The starting design was a 71-residue minibinder set against the ribosomal processing cysteine protease Prp from Oscillospiraceae. All structures and binding effects described here were computed, and none was measured.

Target: MIKAEFFVTSRQQMVGFHIHGHAGYAAAGEDVICAFVSSAAYMTANTLTEIMGIPAEACAEDGDMLVRINEKDAGRCRELLEGLRLHLLNTEEQYPHYVKVIITEV

Starting design: SVEDKMKEYTIERAQELLKDGKLSPMIKPVIANYISGRRLYDGTDDPKKKNFFRQNLKKQLKGIASALAAQ

Predicted complex (target, then binder):
Amino acid sequence: MIKAEFFVTSRQQMVGFHIHGHAGYAAAGEDVICAFVSSAAYMTANTLTEIMGIPAEACAEDGDMLVRINEKDAGRCRELLEGLRLHLLNTEEQYPHYVKVIITEV
Amino acid sequence: SVEDKMKEYTIERAQELLKDGKLSPMIKPVIANYISGRRLYDGTDDPKKKNFFRQNLKKQLKGIASALAAQ
Repeated sequence: MIKAEFFVTSRQQMVGFHIHGHAGYAAAGEDVICAFVSSAAYMTANTLTEIMGIPAEACAEDGDMLVRINEKDAGRCRELLEGLRLHLLNTEEQYPHYVKVIITEV
Repeated sequence: SVEDKMKEYTIERAQELLKDGKLSPMIKPVIANYISGRRLYDGTDDPKKKNFFRQNLKKQLKGIASALAAQ
């Protein structure tokens, strides 16, 4: 199960995401689904930091990826982060046993 | 290693793979993003950014290799 966790504040500001876990496919299929999900997440993170210039805590290690932004920047990043969430929700719809999208209040 | 895989999967080879009609539709966006990620990785000397880009490339290369092995 790949889990895509989006962080939302009590003021409904999206302030980051966490991608972790493994798909339940055979080894080769698991790698493709993981690469697909990770690619979307990394494109989003790179857009935040390299294109928009948003300061972010961006850490990645062995299948675990965390991105956090300051709440003051959330308004500028809202559409991009919601776009990633929509994309991953569509992926979850296609692979409901392998991908799970959740919201976590921080 | 990620570095060994990057020598094998040059940007030019990745561009050729995008033209391969036999590849899974799921891996083609990954290959396209690998090309972009290579340019970001190669274009920075900042150790934190380089490591973040490297981890992205690692995941993409695993998926690409798995998709090719499945043909």

The binder's third and fourth helices lay across a mostly helical face of the target. From the third, Met26 and Val30 met a hydrophobic patch around the target's Phe36, and Asn33 hydrogen-bonded to the target's Ser39. From the fourth, Phe52 sat between a target helix and neighboring strands, Lys49 paired with the target's Glu50, and Ser66 reached the target's Asp31. Each candidate carried binder mutations made on the reference, the best design up to that point.

The first candidate was Met26Tyr. The methionine had packed against the target's Val32, Ile33, Phe36 and Tyr95. As a result of the mutation, predicted affinity decreased. The complex could no longer be placed reliably, perhaps because a rigid ring with a hydroxyl cannot follow this hydrophobic surface as methionine does.

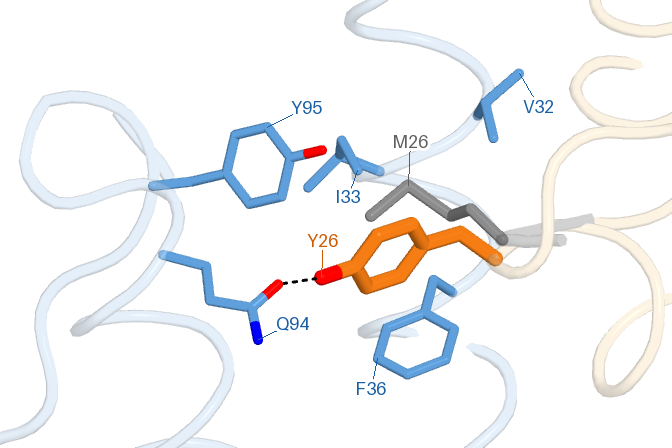
Met26Tyr beside the target's Val32, Ile33, Phe36 and Tyr95, with the old side chain gray, the new one orange and target residues blue. Here and below, any dashes link polar atoms that lie close in one sampled model; some don't hold up in repeat predictions, and the text doesn't count them.

Ser66Trp replaced a serine that touched the target's Ala28 and hydrogen-bonded to its Asp31. Predicted binding worsened. Tryptophan touched both and reached the target's Val32, but the hydrogen bond was gone, and the extra packing apparently did not repay it.

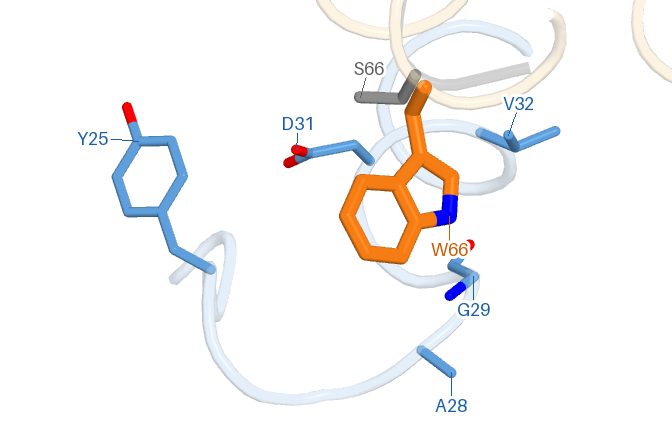
Ser66Trp with the target's Ala28, Asp31 and Val32.

Val30Pro changed a residue resting on the target's Ala35 and Phe36. Modeling suggested that the binder lost affinity. Proline made no lasting contact, the pose shifted, and Met26 came away from the target's Val32, Ile33 and Phe36. Lacking a backbone amide hydrogen, proline may have distorted the helix.

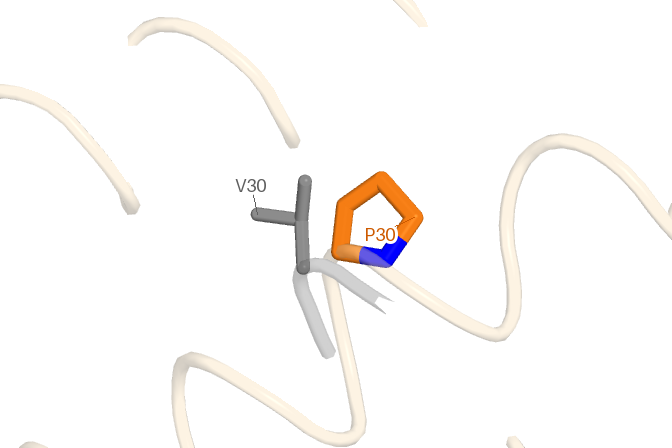
Val30Pro, with the old binder overlaid on the new pose and no target residue near enough to draw.

Lys59Val replaced a lysine lying against the target's Ser38 and Gly63. It was flagged as probably tighter than the reference. Valine packed on the target's Cys34 and Ser38, while Gln55 bonded to the backbone of the target's Asp62 and the Asn56 backbone to the target's Tyr42. A compact hydrophobe likely suited this spot better than a long side chain with an unpaired charge. This became the reference.

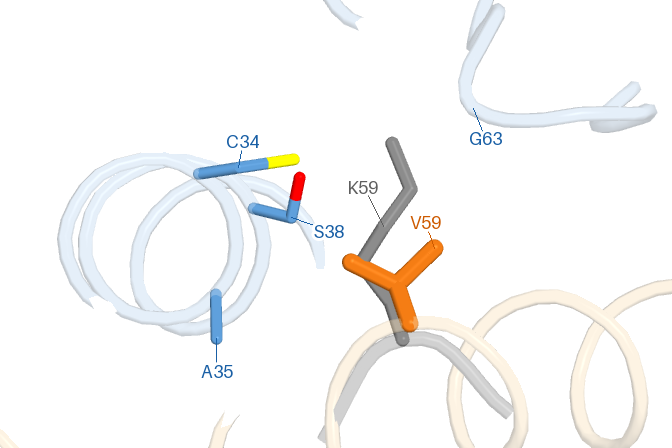
Lys59Val among the target's Cys34, Ala35, Ser38 and Gly63.

Met26Leu/Leu40Trp/Ser66Asn altered the methionine on the hydrophobic patch, a leucine against the target's Asn46 and Glu50, and the serine bonded to its Asp31. Predicted affinity decreased sharply. Leu26 missed the target's Ile33, Trp40 traded the target's Asn46 for Ile51, and Val59 left the target's Ser38, although Asn66 kept the hydrogen bond. Altered packing was a plausible cause, but no one mutation could be blamed.

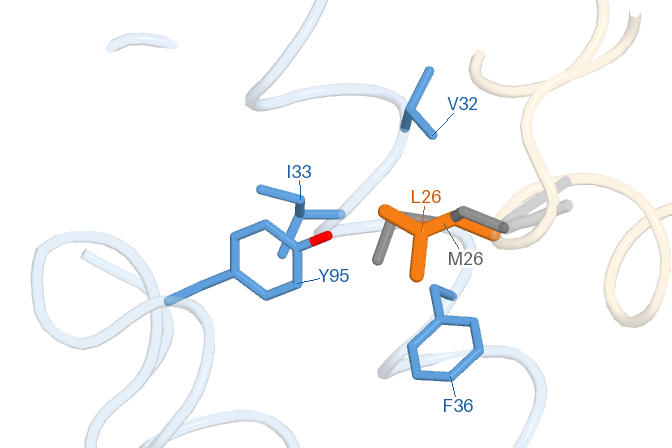
Met26Leu against the target's Val32, Ile33, Phe36 and Tyr95.

Val30Leu/Leu40Lys/Lys62Asp changed the valine on the target's Ala35 and Phe36, the leucine on its Asn46 and Glu50, and a lysine salt-bridged to its Asp31. Modeled binding worsened greatly, and no dependable pose emerged. Facing one aspartate with another may have contributed through repulsion.

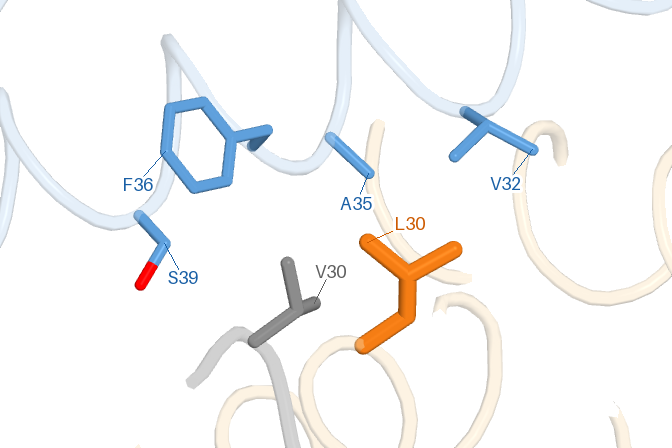
Val30Leu near the target's Val32, Ala35, Phe36 and Ser39.

Asn33Ser/Val59Asp replaced the asparagine bonded to the target's Ser39 and the valine on its Cys34 and Ser38. In the model, the binder lost much of its affinity. Ser33 only grazed the target's Ser39, and Asp59 turned to bond with the target's Tyr42, which lost its link to the Asn56 backbone. Serine was probably too short, and aspartate too polar for the space valine had filled.

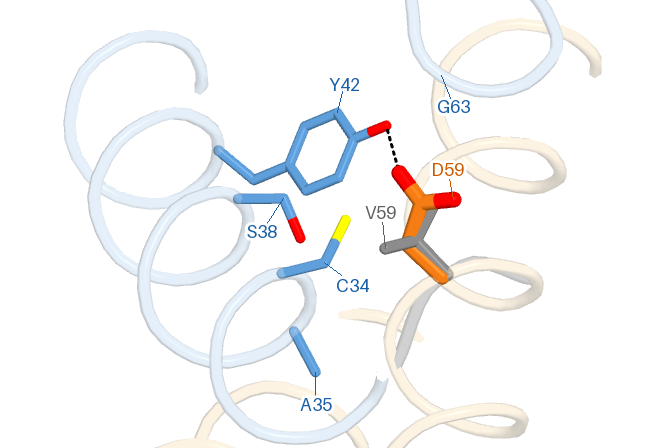
Val59Asp with the target's Cys34, Ser38 and Tyr42.

Val30Phe/Asn56Leu changed the valine on the target's Ala35 and Phe36 and an asparagine packed on its Tyr42. The pair was flagged as probably much looser than the reference. No convincing arrangement was found, so crowding at position 30 and lost polarity at 56 both remained possible explanations.

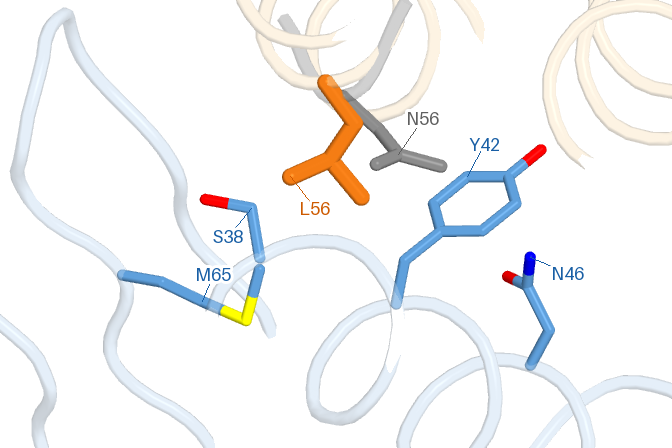
Asn56Leu near the target's Ser38, Tyr42, Asn46 and Met65.

Leu40Phe/Phe53Leu exchanged two hydrophobes that both touched the target's Glu50, with the leucine also on its Asn46. As a result, computed affinity fell steeply. Phe40 merely brushed the target's Asn46 and Leu53 its Tyr42, though Val59 gained the target's Ala35. With overall composition unchanged, shape and placement seemed to matter more than hydrophobicity.

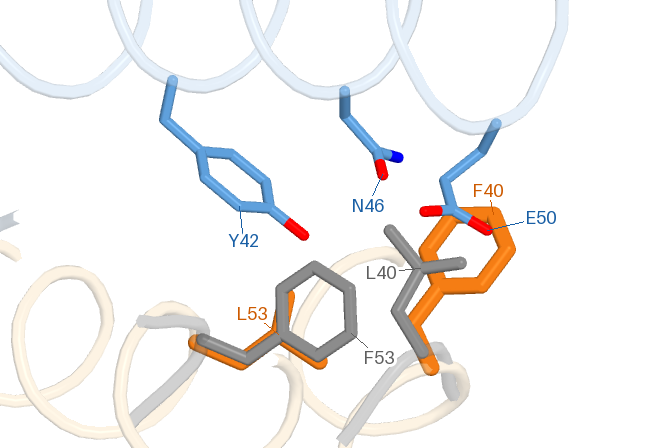
Leu40Phe/Phe53Leu beside the target's Tyr42, Asn46 and Glu50.

Asn33Gln/Gln60Asn lengthened the amide bonded to the target's Ser39 and shortened one that only skimmed its Ala35 and Ser39. Predicted binding improved. Gln33 now packed on the target's Ser39, and Asn60 took over hydrogen bonding to it. Asn56 exchanged its backbone bond to the target's Tyr42 for a bond to the target's Asn46, which Phe53 also reached. The rearranged polar network may have fitted better, and the pair was carried forward.

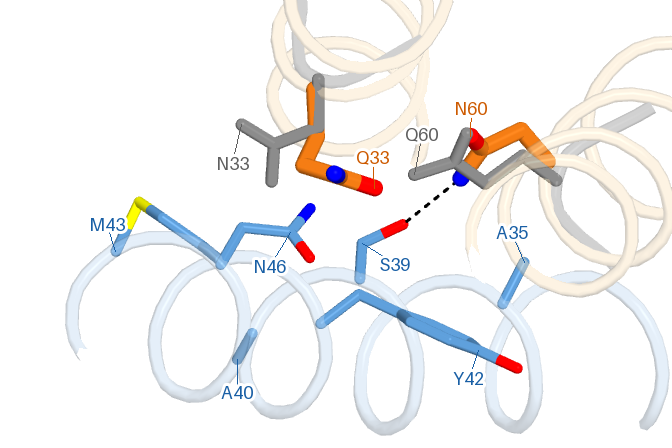
Asn33Gln/Gln60Asn around the target's Ser39, Tyr42, Met43 and Asn46.

Phe52Tyr added a hydroxyl to the ring nestled among the target's Tyr42, Ala45, Ala58, Cys59, Ala60 and Met65. Modeling suggested a large loss of affinity. Tyrosine no longer touched the target's Ala45 or Met65, and Phe53 and Asn56 both let go of the target's Asn46. The largely nonpolar pocket probably had neither room nor a partner for the hydroxyl.

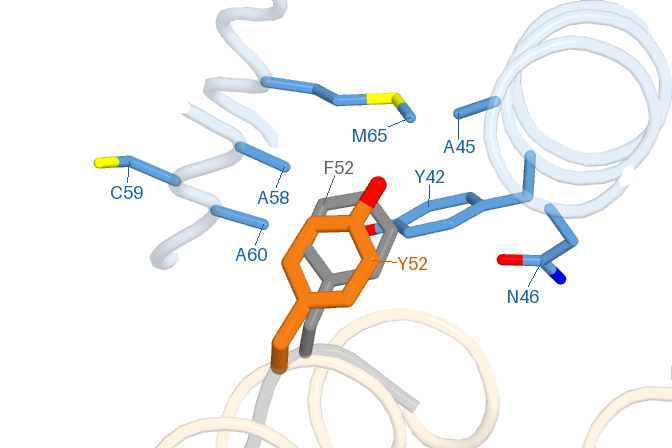
Phe52Tyr among the target's Tyr42, Ala45, Ala58, Cys59, Ala60 and Met65.

Leu40Glu/Phe52Tyr/Phe53Met changed that pocket residue along with both hydrophobes on the target's Asn46 and Glu50. It was flagged as probably far looser than the reference. Tyr52 kept only the target's Tyr42 and Ala60, Glu40 and Met53 made no stable contact, and Lys49 lost its salt bridge. Repulsion between Glu40 and the target's Glu50 may have compounded the tyrosine's poor fit.

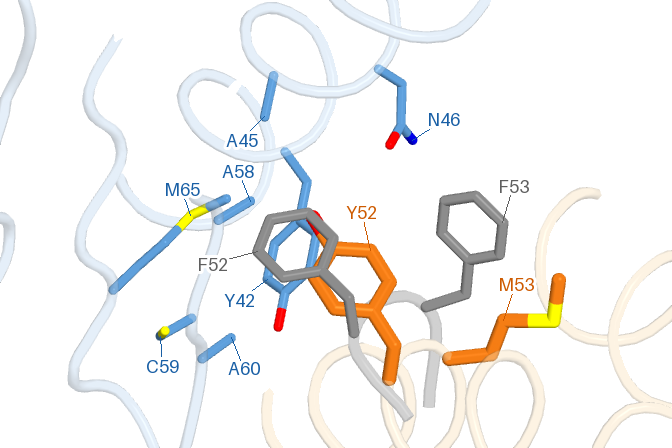
Phe52Tyr/Phe53Met with the target's Tyr42, Ala45, Asn46, Ala60 and Met65.

Ile27Ala/Leu40Gln/Lys58Arg altered an isoleucine on the target's Val32, the leucine on its Asn46 and Glu50, and a lysine paired with its Asp62. Predicted affinity dropped heavily. The pose was too uncertain to interpret, though arginine preserved the charge, making lost hydrophobic surface a reasonable suspect.

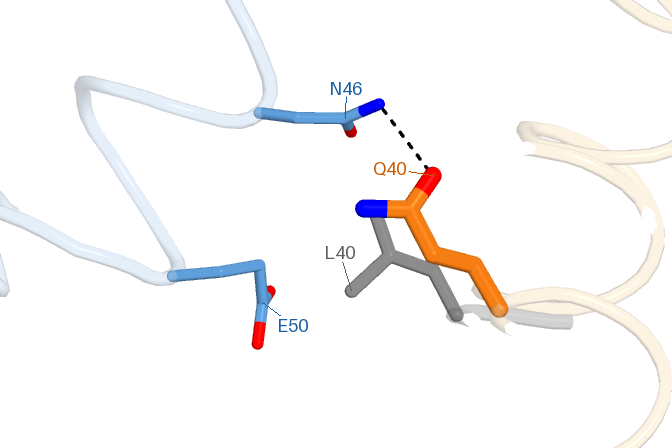
Leu40Gln beside the target's Asn46 and Glu50.

Asn51Lys/Asn56Gln/Asn60Gln replaced asparagines that, respectively, grazed the target's Ala60, bridged its Tyr42 and Asn46, and bonded to its Ser39. Computed binding improved. Both glutamines retained their predecessors' contacts, while Lys51 had no consistent partner. Gln33 gained the target's Met43, and Gln55 moved its bond from the backbone of the target's Asp62 to the side chain. Longer amides may have let the helices settle better, but the contacts did not single out a cause. This became the reference, with position 60 back at its original glutamine.

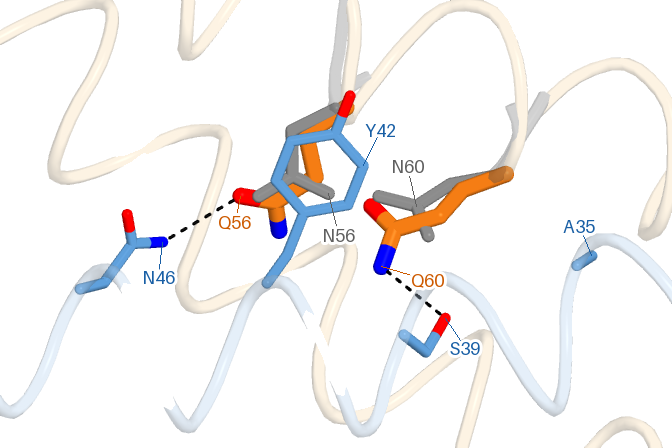
Asn56Gln/Asn60Gln with the target's Ser39, Tyr42 and Asn46.

Met26Ile/Leu40Pro/Lys62Tyr changed the methionine on the hydrophobic patch, the leucine on the target's Asn46 and Glu50, and the lysine paired with its Asp31. Modeling indicated that the binder lost a great deal of affinity. Ile26 missed the target's Val32 and Ile33, Pro40 held no steady contact, and Tyr62 scarcely met the target's Asp31. New hydrogen bonds from Gln33 to the target's Ser39 apparently could not offset the lost packing and salt bridge.

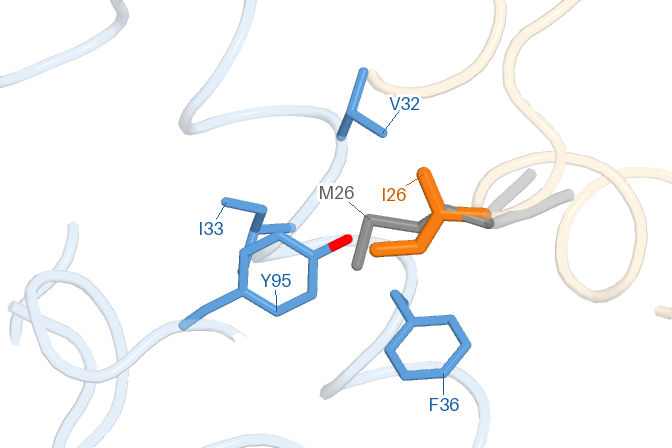
Met26Ile against the target's Val32, Ile33, Phe36 and Tyr95.

Lys58Glu/Gln60Tyr/Ser66Lys replaced the polar partners of the target's Asp62, Ser39 and Asp31, respectively. It was flagged as probably much weaker than the reference. No trustworthy pose was obtained. Charge reversal opposite the target's Asp62 was one likely burden, though it was not tested alone.

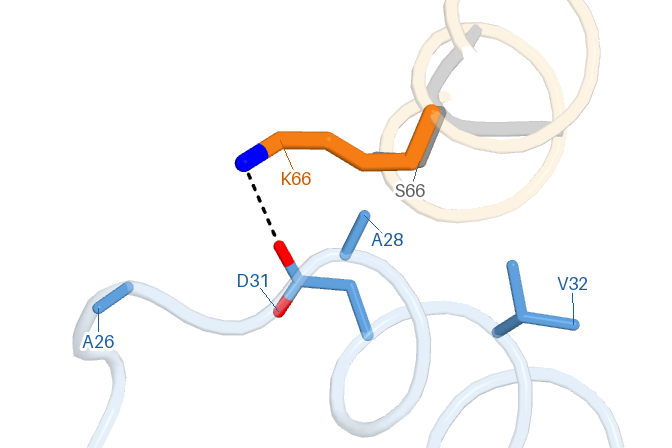
Ser66Lys near the target's Ala28, Asp31 and Val32.

Gln33Glu/Leu40Gln/Ala67Val changed the glutamine on the target's Ser39 and Met43, the leucine on its Asn46 and Glu50, and an alanine just reaching its Val32. As a result, predicted affinity decreased. Glu33 kept its contacts, Gln40 only brushed the target's Glu50, and Val67 packed on the target's Val32 while Ile27 lost it. An unpaired charge at 33 or thinner packing at 40 could have been responsible.

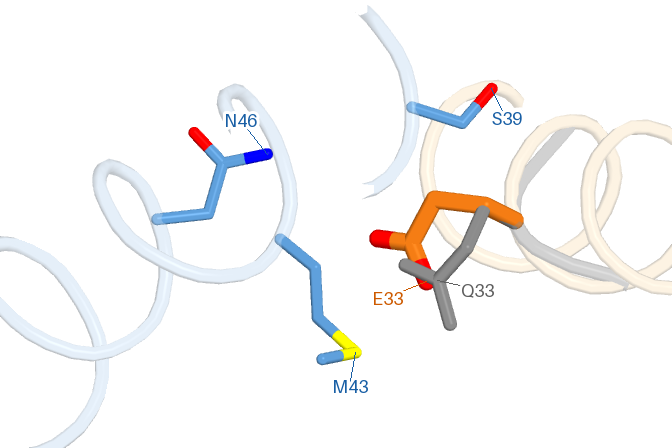
Gln33Glu with the target's Ser39, Met43 and Asn46.

The best design overall was therefore Asn33Gln/Asn51Lys/Asn56Gln/Lys59Val relative to the start. It had a confidently modeled interface and was predicted to bind far better than the starting design.

Final design: SVEDKMKEYTIERAQELLKDGKLSPMIKPVIAQYISGRRLYDGTDDPKKKKFFRQQLKVQLKGIASALAAQ

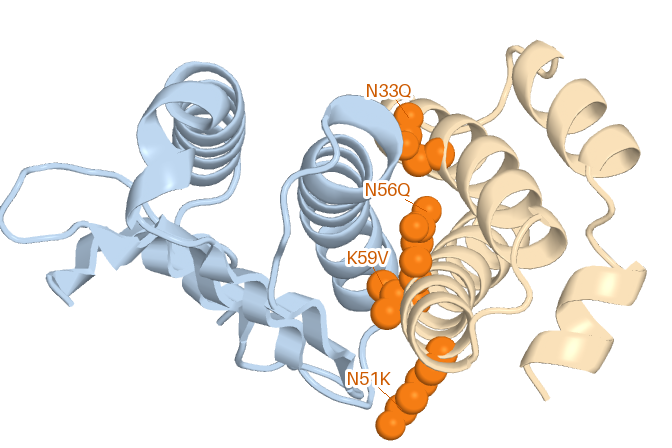
The final complex, with the target pale blue, the binder pale orange and side chains differing from the start as orange spheres.

For this target, the predictions favored closely fitted hydrophobes: flexible Met26 and compact Val30 on the patch around the target's Phe36, Phe52 in the pocket by its Ala45 and Met65, and a small nonpolar Val59 by its Cys34. Leu40 and Phe53 covered the target's Asn46 and Glu50. Every candidate that changed Leu40 fared worse, although each also carried other mutations.

Among polar positions, the preferred design placed neutral glutamines at 33, 56 and 60 along the target's Ser39, Tyr42, Met43 and Asn46, with Gln55 bonded to its Asp62. Lysines 49, 58 and 62 met the target's Glu50, Asp62 and Asp31, and small Ser66 also bonded to that Asp31. Single mutations argued against tyrosine at 26 or 52, proline at 30 and tryptophan at 66. Less directly, the combinations argued against acidic side chains facing this already acidic surface.